# Designing a minibinder against a DNA modification system-associated small protein from Bacillota

Target sequence: MTERKNLDELLSVLEKVRSEKYSDVPEELIRQIAYAQYDNQDDRQQARSKTMSLIAEYMNRLNNREG

Starting binder: QEQEERALLRRLARSNAAQFLHQFPVKGKKQKKILIKILKINLILAILLMLLQSAKQKKKTEEELEEAIEEAEEEAEEAEEAIIEAEERRRRRR

Modelled complex:
């Protein structure tokens, strides 16, 4: 089991940055991306691939609302 | 050594932003602005994760995290310029 103490600290910093400068970006998306990066630190390509999928899914939902 | 790793991270972050913009074109100005913001936060996350790995080996302070955020924001502004250039190349090919 991976310890997540450092992840909680990371999420706190990211939420501060998000709420101050990037409030248009959902907190849940940032949390999901952080999990993908943190859980896959040993496999950078997988972490990147999962991050790209999360972003694409979110942007797709935005496009569907327009379309 | 850390300086060299940060420089590599900056280059990778710029490349990632341009590559993602190429793979996932958005039509609206609103969606494009949101995508750029997401990419900026992703860059900040990458830098913070690198610093967290370093902190496991030595003590980490809130001051170091704050400096990393400022640096990541500078890198995000440079990535925005790369995104604009990539958009111009796509326009020329289309």
């Amino acid at each position: 089991m991976t310890e997540r103490k450092n992840l909680d600290e990371l999420l706190s910093v990211l939420e501060k940055v998000r709420s101050e400068k990037y409030s248009d970006v959902p907190e849940e998306l940032i949390r999901q991306i952080a999990y993908a990066q943190y859980d896959n630190q040993d496999d950078r390509q997988q972490a990147r691939s999962k991050t790209m999928s999360l972003i694409a899914e979110y942007m797709n939902r935005l496009n569907n609302r327009e379309g | 050594q850390e300086q060299e790793e940060r420089a590599l991270l900056r280059r990778l972050a710029r490349s990632n932003a341009a590559q993602f913009l190429h793979q996932f074109p958005v039509k609206g100005k609103k969606q494009k602005k949101i995508l750029i913001k997401i990419l900026k936060i992703n860059l900040i996350l990458a830098i913070l994760l690198m610093l967290l790995q370093s902190a496991k080996q030595k003590k980490k302070t809130e001051e170091e995290l704050e400096e990393a955020i400022e640096e990541a924001e500078e890198e995000a502004e440079e990535a925005e310029e790369a995104i604009i250039e990539a958009e111009e190349r796509r326009r020329r090919r289309r």

All structures and binding effects described here come from computation, and none is an experimental finding.

## Q31E and K37D

Binder Q31 rests on target M59 and L62, while binder K37 touches target Y22 and forms a salt bridge with D24. What if both become acidic? Predicted affinity is about the same as for the starting design, which remains the current lead. The new acids sit beside the target's like-charged E66 and D24, so the salt bridge appears dispensable.

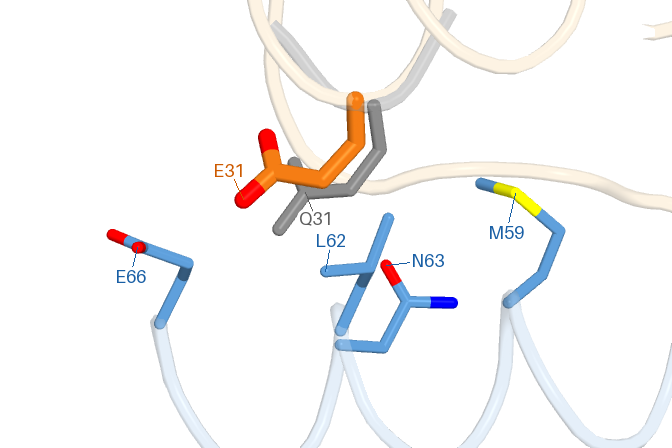
Q31E near target M59, L62 and E66, with the old side chain gray, the new one orange and target residues blue. Each close-up shows one of several predicted models, with close polar atoms joined by dashes; a bond that most other predictions lack is treated as absent in the text.

## I38L and L45I

Binder I38 lies against target V25, L29, I55 and Y58, and binder L45 against target L10, L14, I33, A34 and Q37. Does swapping these isomers matter? The calculation has no clear preference. L38 keeps the same partners and I45 loses only L10, probably because size and hydrophobicity are preserved.

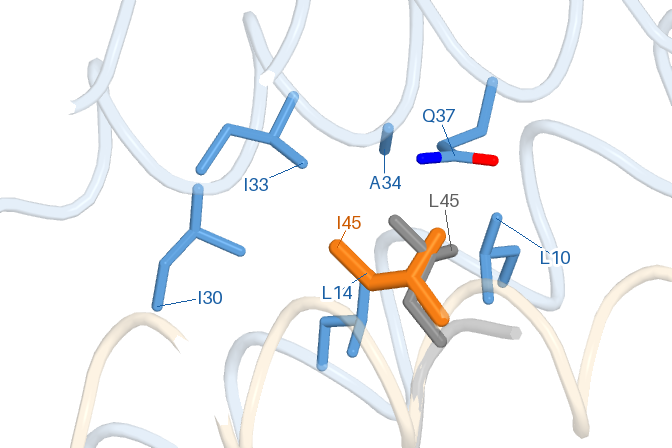
L45I among target L10, L14, I33, A34 and Q37.

## Q19F

Can an aromatic ring replace binder Q19, which hydrogen-bonds to target R48? The edit is predicted to be harmless. F19 finds no lasting partner, suggesting that the hydrogen bond contributes little.

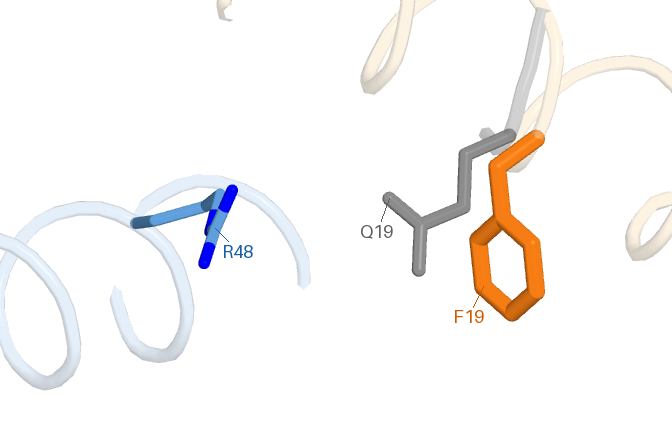
Q19F beside target R48.

## F24Q and Q53R

Binder F24, in a loop, covers target A56 and M59, and binder Q53 grazes target Q41. How do glutamine and arginine fare there? Predicted binding holds steady. Q24 retains only A56, while R53 meets Q41 but nears the target's positive R44. The ring at 24 seems optional.

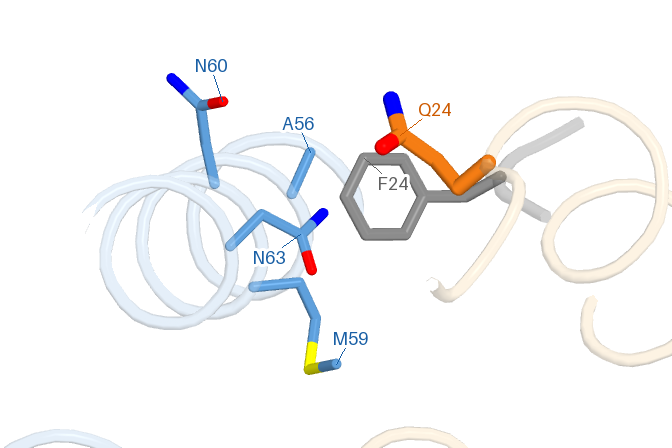
F24Q near target A56 and M59.

## L52I

Binder L52 touches target N6 and L10. Will isoleucine serve? Predicted affinity scarcely moves. I52 gives up N6 but keeps L10, a natural partner for either nonpolar side chain.

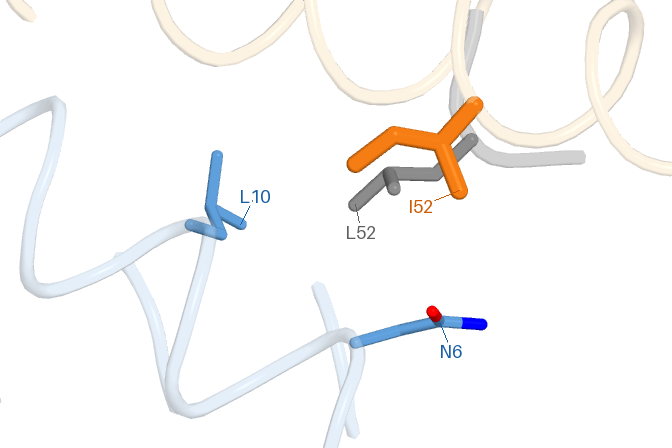
L52I beside target N6 and L10.

## K37W and L45Q

What happens with tryptophan at binder K37, next to target Y22 and D24, and glutamine at binder L45, among target L10, L14 and I33? This design is a far poorer predicted binder. Its placement is too uncertain to read contacts from. A polar amide in a hydrophobic patch is a plausible cause, but the bulky tryptophan may also contribute.

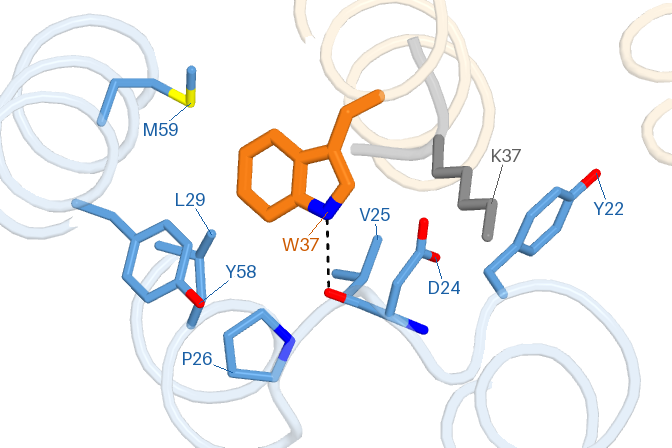
K37W near target Y22, D24 and V25.

## F20W and I38M

Binder F20 leans on target M52 and I55, and binder I38 fills the space between target V25, L29, I55 and Y58. Is there room for a larger ring and a longer chain? The pair is predicted to impair binding, and no reliable complex emerges. Since leucine is tolerated at 38, methionine's shape or tryptophan's bulk may be responsible.

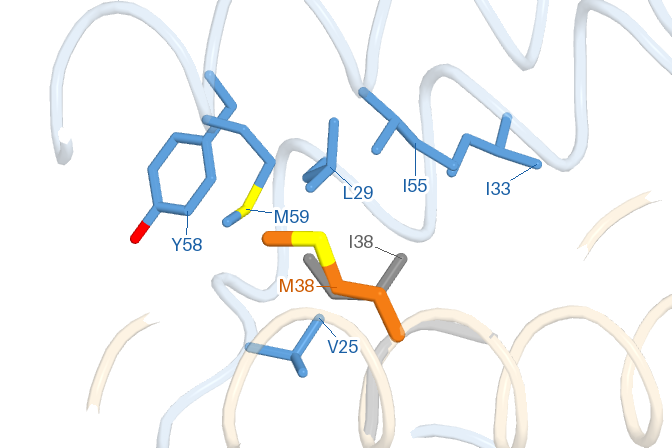
I38M among target V25, L29, I55 and Y58.

## E73D

Binder E73, on the third helix, forms a salt bridge with target K21. Can a shorter acid do the job? The calculation treats the two about equally. D73 still reaches K21 and adds a hydrogen bond to target Y22, so either length seems to fit.

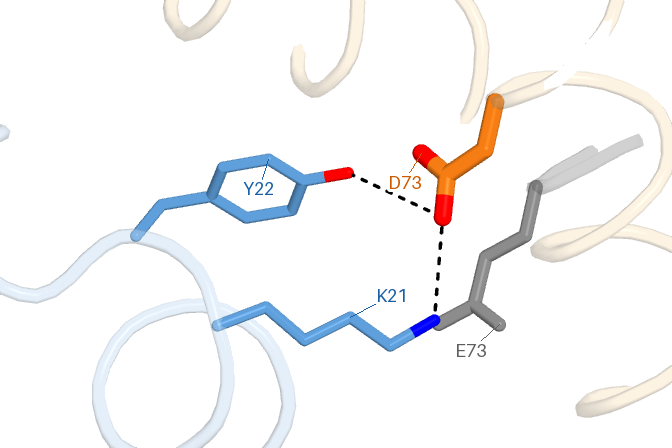
E73D beside target K21 and Y22.

## L35M and L52Q

Binder L35 contacts target M59, and binder L52 contacts target N6 and L10. What do methionine and glutamine change? Predicted affinity stays level. M35 keeps M59, and Q52 hydrogen-bonds to the backbone of N6, perhaps offsetting its lost contact with L10.

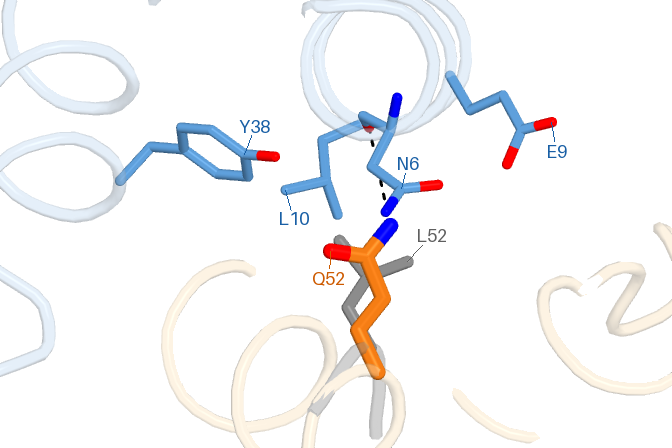
L52Q near target N6, E9 and L10.

## L49F and Q53Y

Binder L49 sits on target L10 and Q37, with binder Q53 just brushing target Q41. How does the target receive two aromatic rings? They are predicted to be harmless. F49 reaches target L7, A34, Q37 and Y38, while Y53 has no stable partner. Binder L45 loses L10 and Q37, so contacts may simply be redistributed.

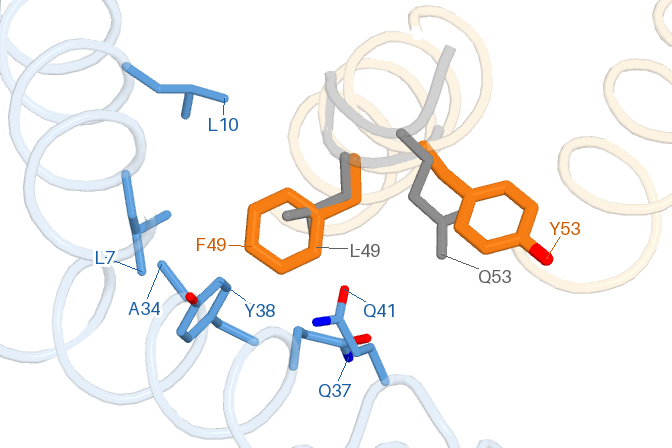
L49F and Q53Y near target L7, A34, Q37, Y38 and Q41.

## K40W and N42K

Binder K40 touches target Y22, and binder N42 lightly meets target I33, Q37 and T51. Can tryptophan and lysine take their places? Predicted affinity decreases, and the binder's position becomes uncertain. Lysine may bring charge into a confined site, or tryptophan may crowd Y22; the pair cannot separate these explanations.

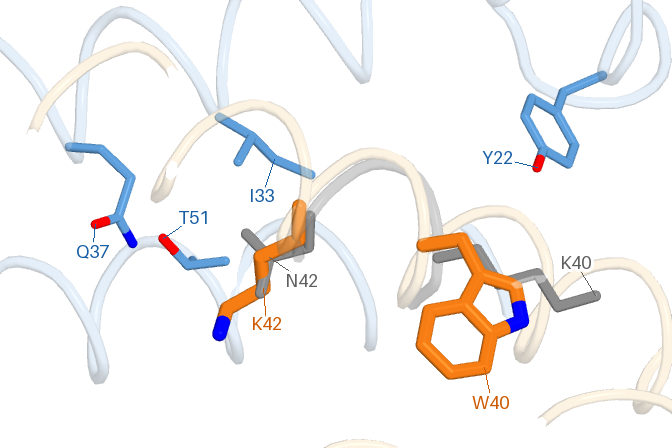
N42K and K40W near target Y22, I33, Q37 and T51.

## L35F and L65K

Binder L35 rests on target M59, whereas binder L65 has no regular partner. What follows from phenylalanine and lysine here? The design is neither favored nor disfavored by the calculation. F35 reaches target I55 as well as M59, and K65 stays out of contact. Position 35 apparently has room for a larger nonpolar group.

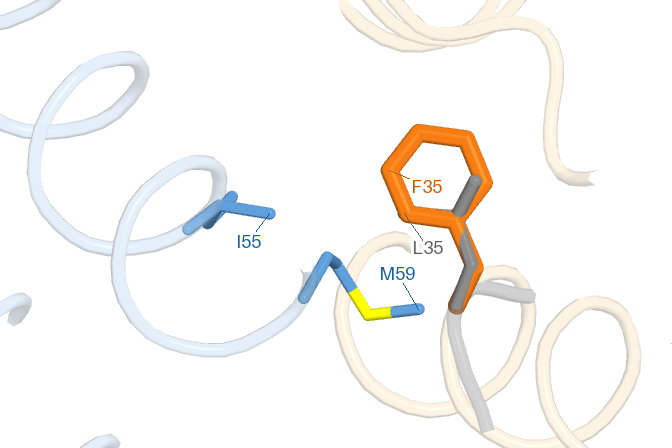
L35F beside target I55 and M59.

## N16M

Binder N16, on the first helix, lies against target R48 and hydrogen-bonds to it. What does methionine do in its place? Predicted affinity increases, and this design becomes the current lead. M16 spreads across target R48, T51 and M52, while binder S15 picks up hydrogen bonds to R48 and binder Q19 meets M52. A flexible nonpolar chain probably covers this surface better than a short amide.

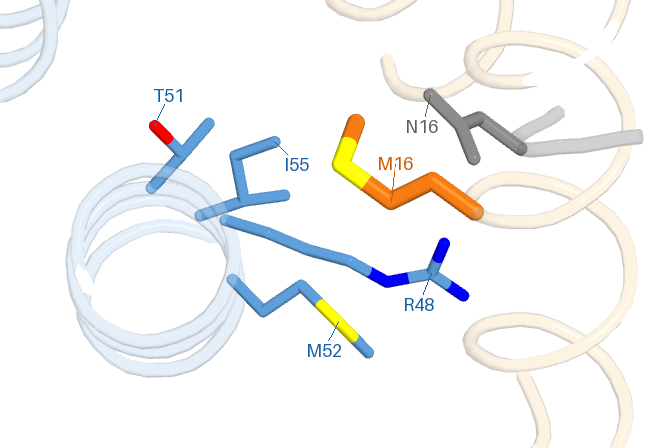
N16M near target R48, T51, M52 and I55.

## L35V and K37Y

With M16 in place, can valine replace binder L35, against target M59, and tyrosine replace binder K37, beside target Y22 and D24? The pair is strongly disfavored by the calculation, with no trustworthy binding geometry. Valine is shorter than the residues tolerated at 35 and suits helices less well. This is also another severe predicted loss involving an aromatic at 37, although neither isolates that edit.

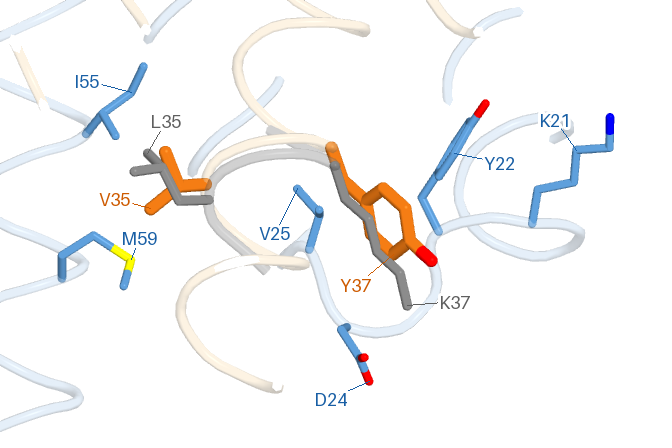
K37Y and L35V near target Y22, D24, I55 and M59.

## L49I

In the current lead, binder L49 touches target L10, Q37 and Y38. Does moving its branch point matter? Predicted binding is essentially unchanged, so leucine stays. I49 keeps those partners and adds target Q41, but binder L48 loses target L14, possibly cancelling any benefit.

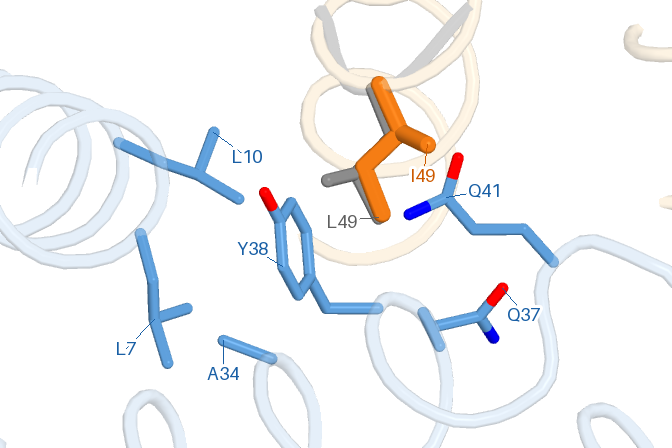
L49I among target L10, Q37, Y38 and Q41.

## E62K

Binder E62 has no persistent contact with the target. What does reversing its charge do? The edit is predicted to be harmless. K62 only skims target V13, probably too lightly to matter.

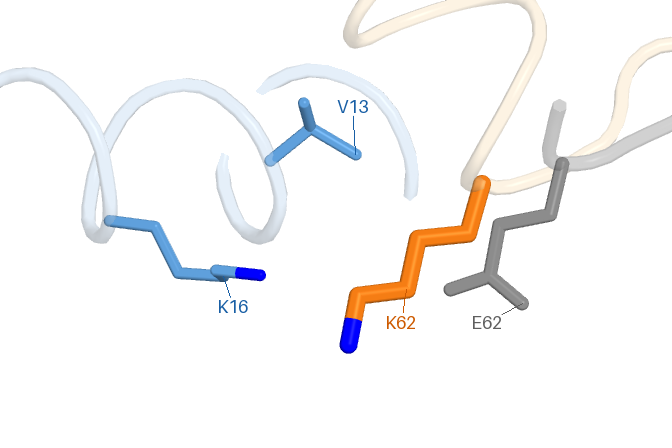
E62K near target V13 and K16.

## L45I and L49Q

Binder L45 now contacts target L14, I33 and A34, and binder L49 contacts target L10, Q37 and Y38. How do isoleucine and glutamine work together? The calculation places them level with the current lead. I45 preserves its partners while Q49 keeps only Y38, suggesting that position 49 can tolerate polarity.

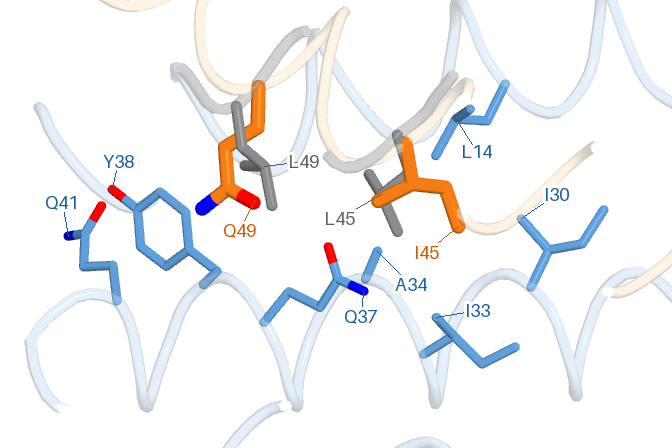
L45I and L49Q near target L14, I33, A34 and Y38.

## L45I and L49I

What if both of those binder leucines, spanning the target surface from L14 to Y38, become isoleucine? The pair is predicted to improve binding and joins M16 in the current lead. Both positions keep their partners, with I45 adding target Q37 and I49 adding target Q41. Neither edit shows a gain in its earlier designs, so the two shapes may fit best together.

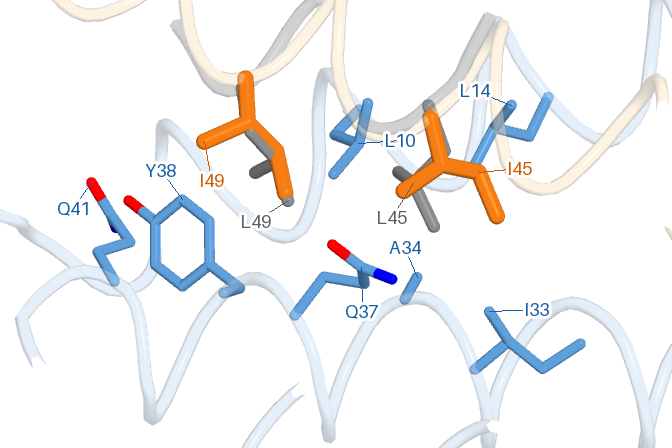
L45I and L49I near target L10, L14, I33, A34, Q37, Y38 and Q41.

## K60V and A76V

Neither binder K60, in a loop, nor binder A76, on the third helix, steadily touches the target. What does valine do at both? Predicted affinity increases greatly, and both edits are kept. V60 makes a backbone hydrogen bond with target E9, while V76 remains out of contact. Further backbone hydrogen bonds link binder L12 to target R48, and binder P25 and K27 to target N63, although the salt bridge to target K21 disappears. The binder may have settled differently, but these contacts do not reveal why, or which valine matters.

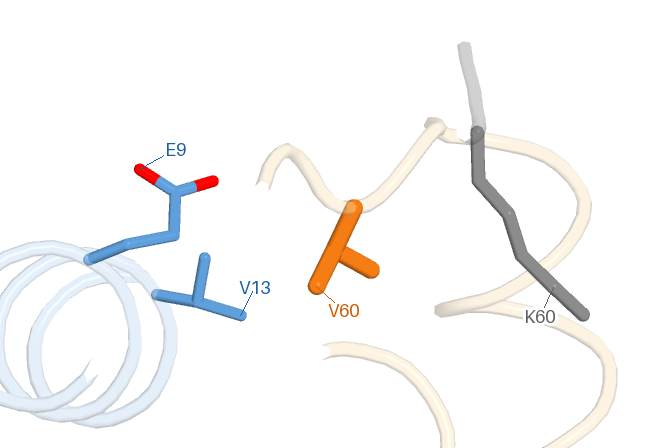
K60V near target E9 and V13, with the old binder overlaid on the new pose.

## The resulting design

The best design carries N16M, L45I, L49I, K60V and A76V. It is a far better predicted binder than the start, with a confidently modelled interface.

Final binder: QEQEERALLRRLARSMAAQFLHQFPVKGKKQKKILIKILKINLIIAILIMLLQSAKQKKVTEEELEEAIEEAEEEVEEAEEAIIEAEERRRRRR

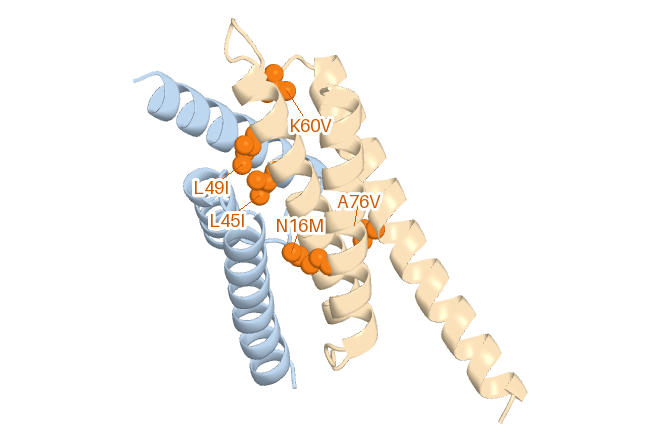
The whole final complex, with the target pale blue, the binder pale orange and side chains that differ from the start as orange spheres.

## What this target wants from a binder

The predictions favor a largely nonpolar face on the binder's second helix. Position 38 takes isoleucine or leucine against target V25, L29, I55 and Y58, and I41 covers target Y22, V25 and I30. Isoleucines at 45 and 49 are favored together along target L10, L14, I33 and Q37. Position 35 accepts leucine, methionine or phenylalanine against target M59.

On the first helix, the calculation prefers methionine to asparagine at 16, beside F20 on target M52. Valines at 60 and 76 are favored as a pair, possibly through indirect effects. Binder positions 19, 24, 31, 52, 53 and 62 are more forgiving, and the salt bridges to target D24 and K21 appear optional.

The predictions argue against K37W with L45Q, L35V with K37Y, F20W with I38M, and K40W with N42K. Each pair introduces a large aromatic, which suggests caution with bulk at binder positions 20, 37 and 40, though the accompanying edit could be responsible in every case.